# Design review: an antibody Fv against a multiubiquitin domain-containing protein

The starting design was an antibody Fv set against a lysine-rich face of a multiubiquitin domain-containing protein from Actinomycetes. Every structure and every effect on binding described here was predicted by computation, and none was measured.

Target sequence: MTATRTEPLAGSERQKEKDFVIVVNGVQHDLESAILHYEELVAIAFPVPPAPDTRYTVTYRKAKDPNHEGSLAPGQWVEVKKKGTIINVKTTNRS

Starting design: VH: QVQLLQGGAGLLKPSETLSLTCAVYGGSLSDYDWSWIRQPPGKGLEWIGEIYPEGVTFYNPSLESRISISVDTSKNQVFLRVRFVTAADTAVYFCSGTREYYSDGSVLNIWGQGTMVTVSS VL: DIVMTQSPLSLPVTPGEPASISCRSSQSLADSNGISDLVWYLQKPGQAPHLLIYLASRRFSGVPGRFSGSGSGTDFTLKISRVEVEDVGVYYCMQDDSLLDTFGQGTKLEIK

The predicted pose of the binder on its target:
């Protein structure tokens, strides 16, 4: 096992690039992937669901062209920019 | 059309705080992302930082400890503060507004007239 | 930091002739779709900069058709097919691909 030299890439977690900075509910998050699913965004905003049947509204802006703003339904995804994509996640049973 | 009108003090002594304003006319502050850019006399452009309507800021790391950018959406104004100025902060300071969204991916971009700031040596 | 390098730094031209300005980034600006977040500005004498080109090749609203941008990744070009007297000023490329926006040094276009 020859893990003594620095490689620019490898299977090691230490070499993961966090090239994407998004904002979820006003909080900055550094990410490795440009593609974010509804479920990932919900988990970022609400790591512990407030109730078992909680429904979520997920909206975005400053996402990648051509649909740089809109909303996500479960199973949908959005491609984010390297900087500044804004995600809002709200519970619908809190109106 | 949307216009930006800059204000603030133009002559400072070392260690003072630079305070600049950018007033927005003919449009909503909340529709744009706001940036500050500066240009030392006879030199190129340097990005200082930006603020989104949601209050999120991104700053040039070389200046981050000394700057703050803020907005007041009720007054349609954007602000820049630079603490502990030196002669190296002498520059023309610009505010700029950008909206990067349209369905076809087009943008809007507007600039203020610039404010000359001189820090005595 | 992504370093943006322009050439030439000075570009004297005769009205009616073409002009070409090069911009090179120290790192690729291309995203996963091959789109490069490269911007061109013109700063006319005594004025603030104004946007010419965004996303490397898209012309900003109101910019004359004689202006065009091309390139991807690390190498970008701004072309003016027929220079006019009102085109004088300093041209800047800028990358908006990282957390820190950076500009090229500028190319001064002047009438000879």
């Amino acid at each position: 096992m020859t893990a003594t030299r620095t490689e620019p890439l490898a299977g090691s977690e230490r070499q993961k690039e966090k090239d994407f900075v998004i904002v979820v509910n006003g909080v900055q998050h550094d990410l490795e992937s440009a593609i974010l699913h509804y479920e990932e965004l919900v988990a970022i905003a609400f790591p512990v669901p407030p109730a078992p049947d909680t429904r979520y509204t997920v909206t975005y802006r400053k996402a990648k062209d051509p649909n740089h703003e809109g909303s996500l339904a479960p199973g949908q995804w959005v491609e984010v920019k390297k900087k500044g994509t804004i995600i809002n996640v709200k519970t619908t049973n809190r109106s | 059309q949307v216009q930006l009108l800059q204000g603030g003090a133009g002559l400072l002594k070392p260690s003072e705080t630079l305070s600049l304003t950018c007033a927005v006319y003919g449009g909503s502050l909340s529709d744009y992302d706001w940036s500050w850019i500066r240009q030392p006399p006879g030199k190129g452009l340097e990005w200082i930082g930006e603020i989104y309507p949601e209050g999120v800021t991104f700053y040039n790391p070389s200046l981050e400890s000394r700057i703050s950018i803020s907005v007041d959406t009720s007054k349609n104004q954007v602000f820049l503060r630079v603490r502990f100025v030196t002669a190296a902060d002498t520059a023309v300071y610009f505010c700029s507004g950008t909206r990067e969204y349209y369905s076809d991916g087009s943008v809007l971009n507007i600039w203020g007239q610039g404010t000359m700031v001189t820090v005595s040596s | 930091d992504i370093v943006m390098t322009q050439s030439p730094l000075s570009l004297p031209v005769t009205p009616g002739e073409p002009a070409s300005i090069s911009c090179r980034s120290s790192q690729s600006l291309a995203d996963s779709n091959g789109i490069s977040d490269l911007v061109w500005y013109l700063q006319k004498p005594g004025q603030a900069p104004h946007l010419l080109i965004y996303l490397a090749s898209r012309r900003f609203s109101g910019v004359p058709g004689r202006f065009s941008g091309s390139g991807s990744g690390t190498d970008f070009t701004l072309k003016i097919s027929r220079v006019e007297v009102e085109d004088v000023g300093v041209y800047y490329c800028m990358q908006d691909d990282s957390l820190l926006d950076t500009f090229g040094q500028g190319t001064k276009l002047e009438i000879k």

Binder residues are marked VH or VL, and unmarked residues belong to the target. Numbering runs sequentially along each chain, not by an antibody scheme.

Much of the starting interface consisted of salt bridges. VH Asp33 paired with Arg61 and Lys62, VH Glu54 with Arg61, and VH Glu100 with Lys62 and Lys81. VH Glu50, VL Asp96 and VL Asp101 converged on Lys83, while VL Asp31 met Lys64 and VL Asp97 met Lys82. Alongside these, VH Tyr52, VH Val56, VH Phe58 and VL Leu99 covered a hydrophobic strand patch formed by Val21, Val23 and Ile86.

## 1. VL Asp96Glu

With VL Asp96Glu, predicted binding was about the same as for the starting design. The aspartate in CDR-L3 had formed a salt bridge with Lys83, whereas the longer glutamate kept the charge but found no lasting partner. The loss may have mattered little because other acids also served that lysine. The starting design was retained.

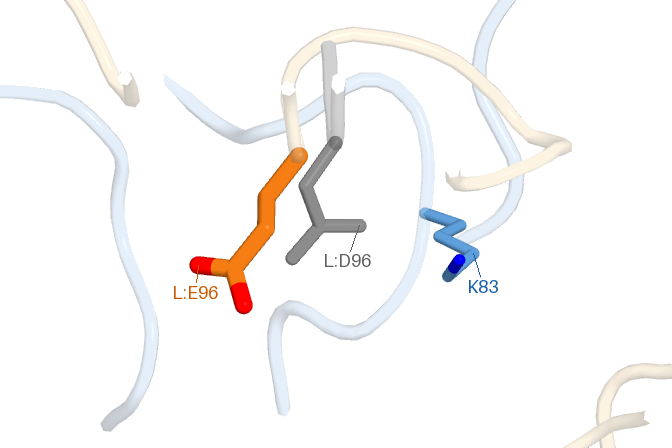
VL Asp96Glu is shown beside Lys83, with the old side chain in gray, the new one in orange and target residues in blue. Throughout, dashed lines are the polar contacts of just the one model drawn; a bond that most other predictions lack is treated as absent in the text.

## 2. VL Leu99Glu

VL Leu99Glu was predicted to bind more weakly. The leucine in CDR-L3 had rested against Val21 and Lys83, and the variant could not be placed reliably on the target. Although the site was rich in lysines, a carboxylate here would plausibly have sat poorly beside a valine and near the acidic Asp19. The substitution was dropped.

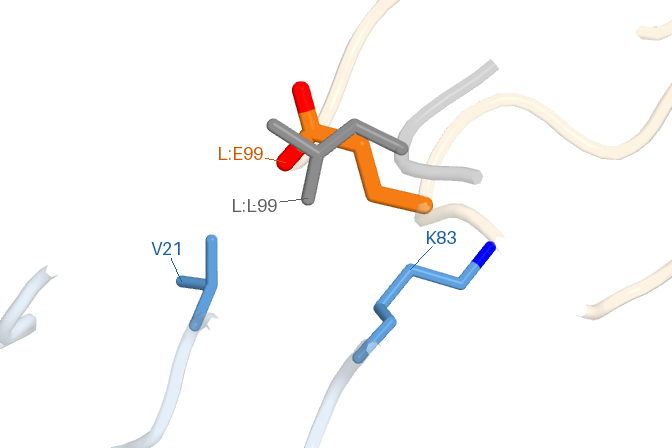
VL Leu99Glu is laid onto the earlier design's pose, with Val21 and Lys83.

## 3. VH Asp33Glu + VH Glu100Pro + VL Asp97Glu

Weaker binding was predicted for VH Asp33Glu + VH Glu100Pro + VL Asp97Glu. All of the original residues had made salt bridges: VH Asp33 in CDR-H1 with Arg61 and Lys62, VH Glu100 in CDR-H3 with Lys62 and Lys81, and VL Asp97 in CDR-L3 with Lys82.

The variant's position on the target was uncertain. Longer acids may have misplaced their charges, or proline may have constrained CDR-H3, but the effects could not be separated. None was kept.

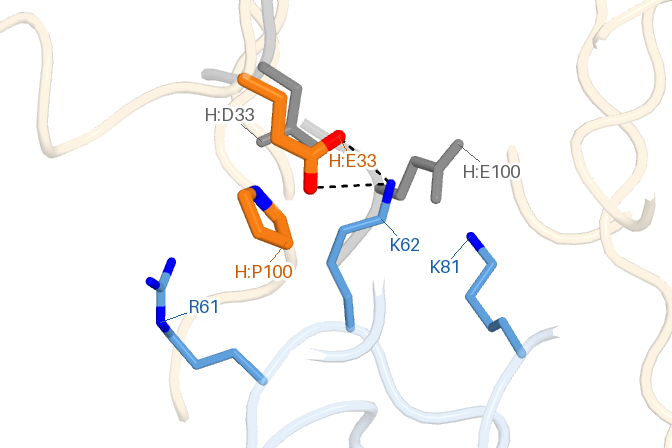
VH Glu100Pro and VH Asp33Glu are shown with Arg61, Lys62 and Lys81.

## 4. VH Glu100Ser

VH Glu100Ser left predicted binding essentially unchanged. The salt bridges to Lys62 and Lys81 disappeared, and the serine only grazed His68. Elsewhere, VL Asn33 came to lie against Pro66. The glutamate therefore seemed dispensable, perhaps because its ion pairs barely repaid the cost of taking charged groups out of water. The starting design remained the best design so far.

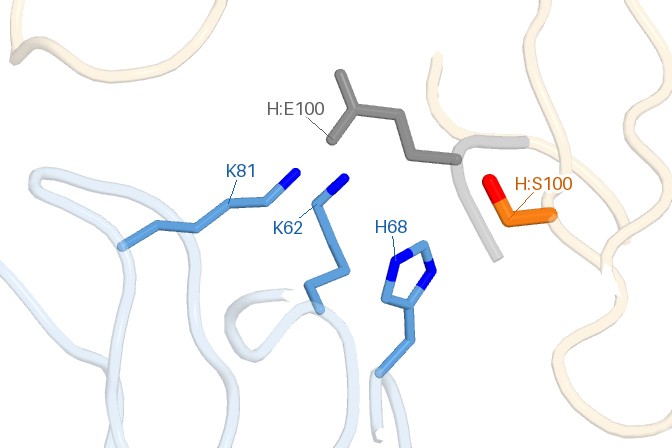
VH Glu100Ser is shown with Lys62, His68 and Lys81.

## 5. VH Glu54Gly + VH Phe58Ile + VL Leu99Gln

The combination VH Glu54Gly + VH Phe58Ile + VL Leu99Gln was predicted to bind far more weakly. In CDR-H2, VH Glu54 had paired with Arg61 and leaned on Ile86. VH Phe58 and VL Leu99 had both covered Val21 and Lys83.

No dependable model of the complex emerged. Removing an acid, an aromatic ring and a nonpolar side chain probably disturbed the hydrophobic patch from several sides, though no single substitution could be blamed. The set was discarded.

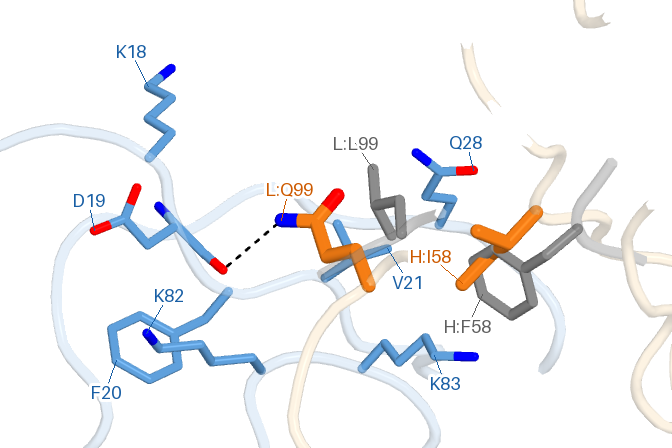
VL Leu99Gln and VH Phe58Ile are shown among target residues including Asp19, Val21, Lys82 and Lys83.

## 6. VH Glu50Met + VH Tyr102Asn + VL Asp31Ser

VH Glu50Met + VH Tyr102Asn + VL Asp31Ser made no appreciable difference to predicted binding. The methionine in CDR-H2 gave up the salt bridge to Lys83 and made no consistent contact. In CDR-H3, the tyrosine had skimmed Pro66 and His68, and the asparagine merely skimmed Glu69. The serine in CDR-L1 still lay against Lys64, without the ionic link.

VL Asp37 also came close to the like-charged Asp65. The contacts did not explain why these changes cost so little, and the variant was not adopted.

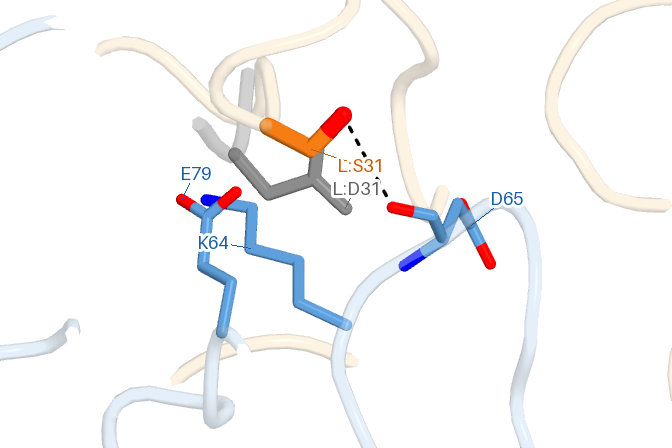
VL Asp31Ser is shown with Lys64, Asp65 and Glu79, the old binder laid onto the new pose.

## 7. VH Tyr52Trp

On its own, VH Tyr52Trp weakened predicted binding. The tyrosine in CDR-H2 had nestled against Lys62, Gly84 and Ile86, while the tryptophan variant had no trustworthy bound arrangement. A glycine lets a flat ring approach the target's backbone closely, and the larger indole may not have fitted that space. Tyrosine stayed.

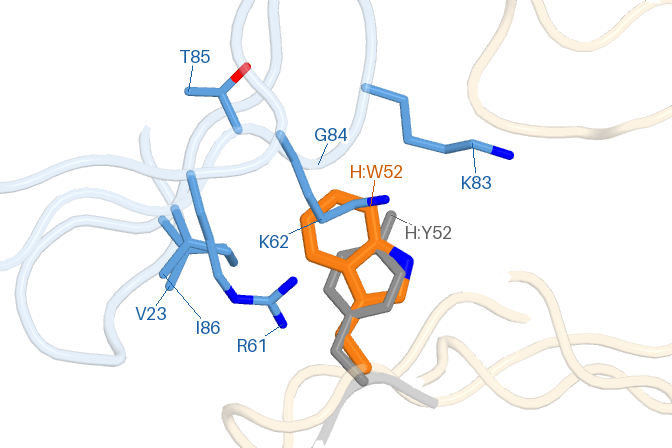
VH Tyr52Trp is laid onto the earlier design's pose, with target residues including Lys62, Gly84 and Ile86.

## 8. VH Glu100Ala + VL Ser32Thr + VL Ser98Gly

VH Glu100Ala + VL Ser32Thr + VL Ser98Gly was predicted to bind more tightly. Like the serine in trial 4, the alanine shed the salt bridges to Lys62 and Lys81, and it only brushed His68 and Glu69. In CDR-L1, the threonine preserved the serine's hydrogen bond to Glu79 and added a backbone hydrogen bond and packing against that residue. The glycine in CDR-L3 lost a backbone hydrogen bond to Lys83 and stayed only lightly in touch with Lys82 and Lys83.

Nearby contacts shifted too. VL Ala30 gained a backbone hydrogen bond to Lys64, VL Asp97 packed against Lys64 and bonded backbone to backbone with Lys82, and VL Leu99 left Val21. A closer fit of the VL loops may account for the gain, but no substitution was isolated. All three were carried forward as the best design so far.

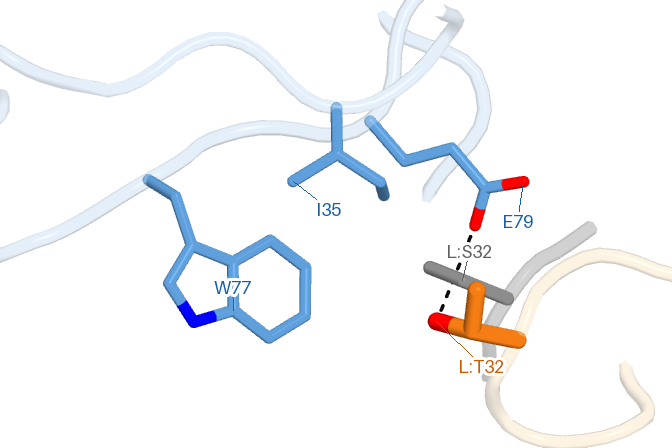
VL Ser32Thr is shown with Ile35, Trp77 and Glu79, the old binder laid onto the new pose.

## 9. VH Glu50Gln + VH Ser103Asn + VL Asp31Ile

Predicted binding fell sharply with VH Glu50Gln + VH Ser103Asn + VL Asp31Ile. In the design from trial 8, VH Glu50 paired with Lys83, VH Ser103 in CDR-H3 had no regular partner, and VL Asp31 lay on Lys64, close to the like-charged Glu79.

The variant could not be positioned with confidence. Charge loss alone was an incomplete explanation, since both acids had been removed without evident cost in trial 6. The particular replacements, or the altered background, may have mattered. The set was rejected.

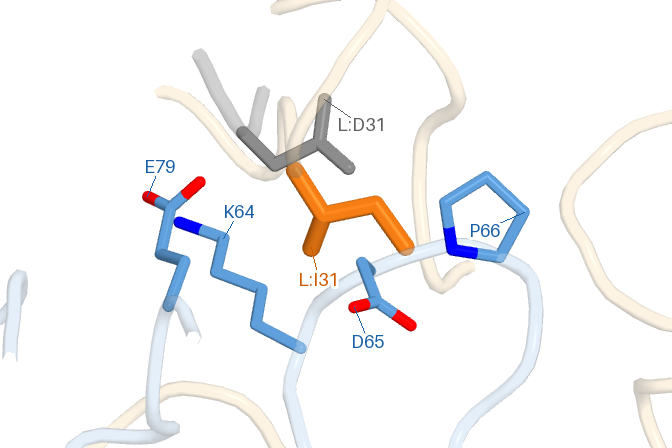
VL Asp31Ile is laid onto the earlier design's pose, with Lys64, Asp65, Pro66 and Glu79.

## 10. VH Tyr52Thr

The VH Tyr52Thr variant was expected to bind more weakly than the best design so far. The tyrosine's packing against Lys62, Gly84 and Ile86 gave way to glancing contact with Arg61 and Ile86. A new salt bridge between VH Glu50 and Lys62 did not make up the difference. Taken with trial 7, this suggested a space sized for tyrosine, which threonine underfilled and tryptophan crowded. Tyrosine was again retained.

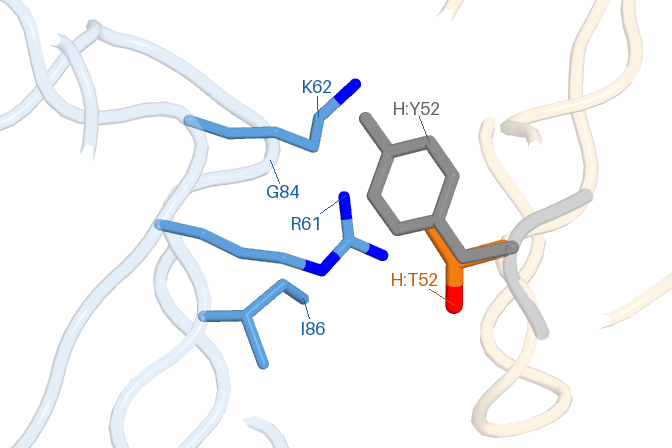
VH Tyr52Thr is shown with Arg61, Lys62, Gly84 and Ile86.

## 11. VH Glu50Ala + VH Tyr102Gly + VL Asp31Glu

Far weaker binding was computed for VH Glu50Ala + VH Tyr102Gly + VL Asp31Glu. VH Glu50 had paired with Lys83, VH Tyr102 had by then settled against Asn67 and Glu69, and VL Asp31 had rested on Lys64 near Glu79.

How the variant would sit was unclear. Alanine and glycine removed side-chain bulk, and the longer acid might have approached Glu79 too closely, but these remained untested possibilities. Nothing was carried forward.

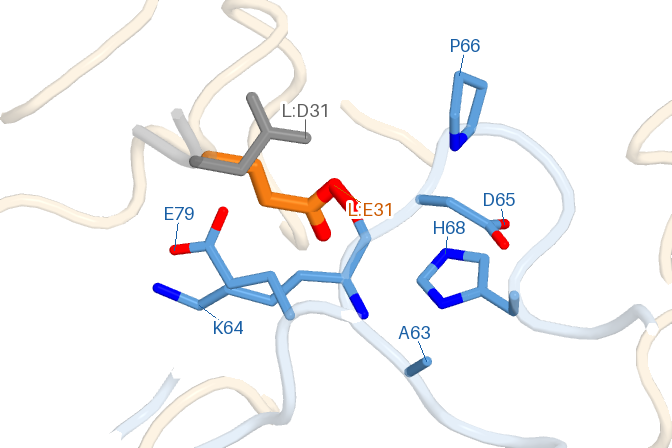
VL Asp31Glu is shown among target residues including Lys64, Asp65 and Glu79.

## 12. VH Glu54Lys

The charge reversal VH Glu54Lys was predicted to bind more weakly. The glutamate had paired with Arg61 and packed against Ile86, whereas the lysine lay against Gly26 instead. VH Tyr102 also lost its packing on Glu69. Because this substitution came alone, it was good evidence that the position facing Arg61 favored an acid over a base. Glutamate was kept.

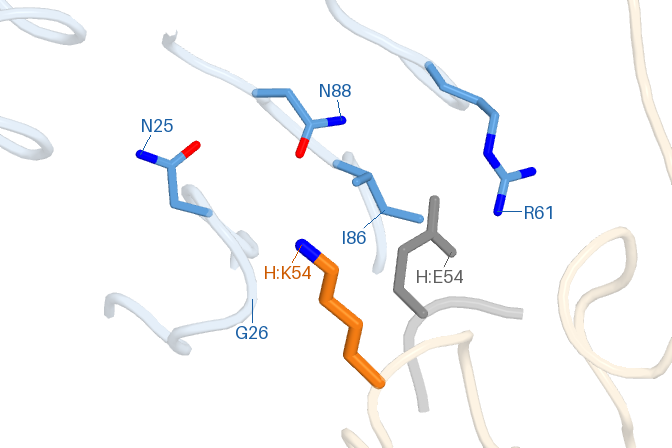
VH Glu54Lys is shown with target residues including Gly26, Arg61 and Ile86.

## 13. VL Leu99His

VL Leu99His gave tighter predicted binding. The leucine, having left Val21, had been packing only on Lys82. Histidine preserved that contact, packed against Asp19, and hydrogen-bonded to both its side chain and its backbone.

The imidazole seemed to suit this spot by offering a flat surface together with hydrogen-bond donors, whereas the glutamate of trial 2 would have brought a like charge toward Asp19. Glutamine can also donate, but it had appeared only alongside other substitutions and before the loops shifted. The histidine variant became the best design so far.

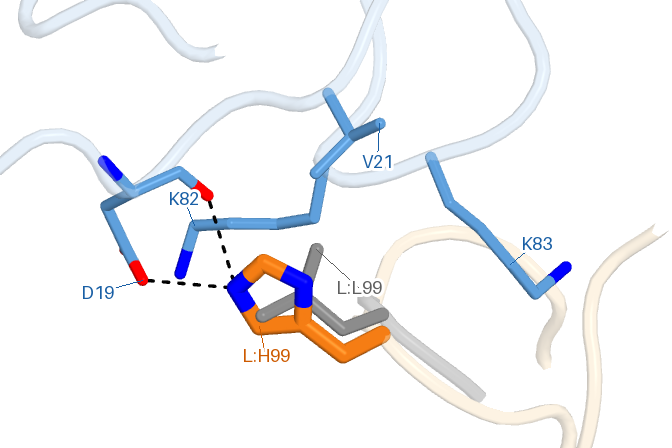
VL Leu99His is shown with Asp19, Val21, Lys82 and Lys83, the old binder laid onto the new pose.

## 14. VH Pro53Ile + VL Leu29Tyr + VL Asp37Thr

With VH Pro53Ile + VL Leu29Tyr + VL Asp37Thr, the design was predicted to bind much more weakly. VH Pro53 in CDR-H2 and VL Leu29 in CDR-L1 had made only slight contact with Arg61 and Lys64, respectively. VL Asp37, also in CDR-L1, had hydrogen-bonded to His68 and formed a salt bridge with Lys81.

The modelled complex was unreliable. Losing the aspartate was one possible cause, although the proline and leucine may have held their loops in shape. The substitutions were set aside.

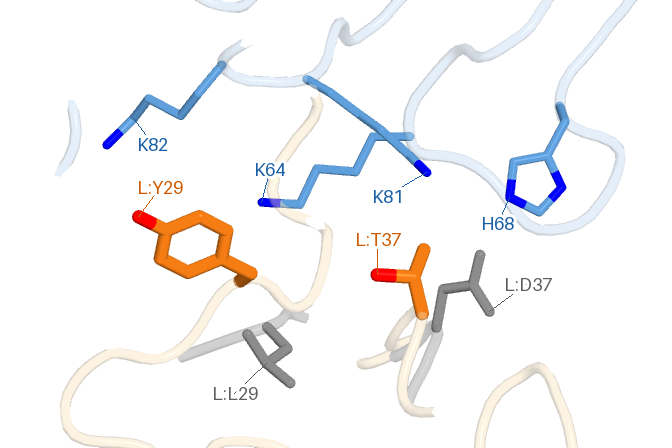
VL Asp37Thr and VL Leu29Tyr are laid onto the earlier design's pose, with Lys64, His68, Lys81 and Lys82.

## 15. VH Glu50Asn + VH Tyr102Ile + VL Asp31Glu

VH Glu50Asn + VH Tyr102Ile + VL Asp31Glu caused a large drop in predicted binding. Beforehand, VH Glu50 had paired with Lys83, VH Tyr102 had just reached Asn67, and VL Asp31 had lain against Lys64 and Asp65.

No convincing bound structure resulted. As in trials 9 and 11, VH Glu50 and VL Asp31 changed together, so their contributions could not be distinguished, and the lost contacts did not explain the contrast with trial 6. The set was not kept.

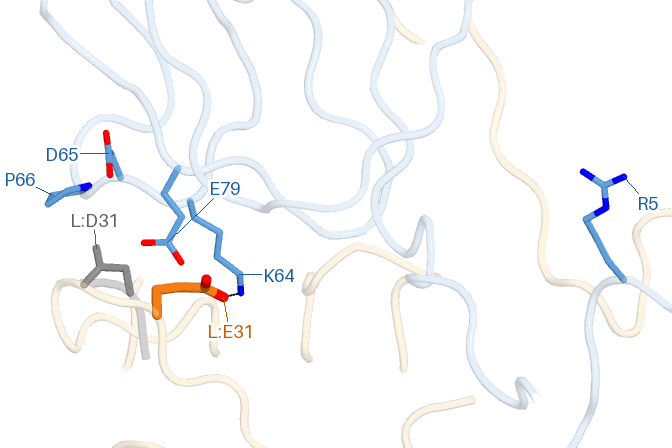
VL Asp31Glu is shown with target residues including Lys64, Asp65, Pro66 and Glu79.

## The best design

The best design overall came from trial 13 and carried VH Glu100Ala + VL Ser32Thr + VL Ser98Gly + VL Leu99His. It was predicted to bind far more tightly than the starting design, although confidence in its modelled interface was only moderate.

Final design: VH: QVQLLQGGAGLLKPSETLSLTCAVYGGSLSDYDWSWIRQPPGKGLEWIGEIYPEGVTFYNPSLESRISISVDTSKNQVFLRVRFVTAADTAVYFCSGTRAYYSDGSVLNIWGQGTMVTVSS VL: DIVMTQSPLSLPVTPGEPASISCRSSQSLADTNGISDLVWYLQKPGQAPHLLIYLASRRFSGVPGRFSGSGSGTDFTLKISRVEVEDVGVYYCMQDDGHLDTFGQGTKLEIK

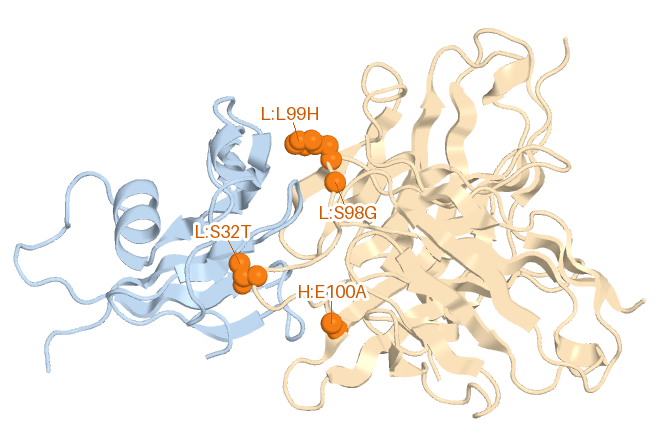
The whole final complex is shown with the target in pale blue, the binder in pale orange and the side chains that differ from the start as orange spheres.

## What the predictions favored

The predictions favored acids facing the target's basic residues. In the final model, VH Asp33 met Arg61 and Lys62, VH Glu54 met Arg61, and VH Glu50 and VL Asp101 met Lys83. VL Asp37 and VL Asp96 paired with Lys81, and VL Asp97 with Lys64. Of these, VH Glu54 had the clearest support from a single substitution. Not every salt bridge was needed: VH position 100 accepted a small neutral residue.

The hydrophobic patch was covered by VH Tyr52 over Gly84 and Ile86, VH Val56 on Val23, and VH Phe58 on Val21. At the target's acidic residues, the predictions favored hydrogen-bond donors that also packed, namely VL His99 at Asp19 and VL Thr32 at Glu79. The threonine was tested only together with VH Ala100 and VL Gly98.

The changes to avoid, on these predictions, were a much larger or smaller side chain at VH position 52, a positive charge at VH position 54, and an acid at VL position 99. Replacing VH Glu50 and VL Asp31 together, or altering the set that included VL Asp37, also looked risky, though that evidence came only from combined substitutions.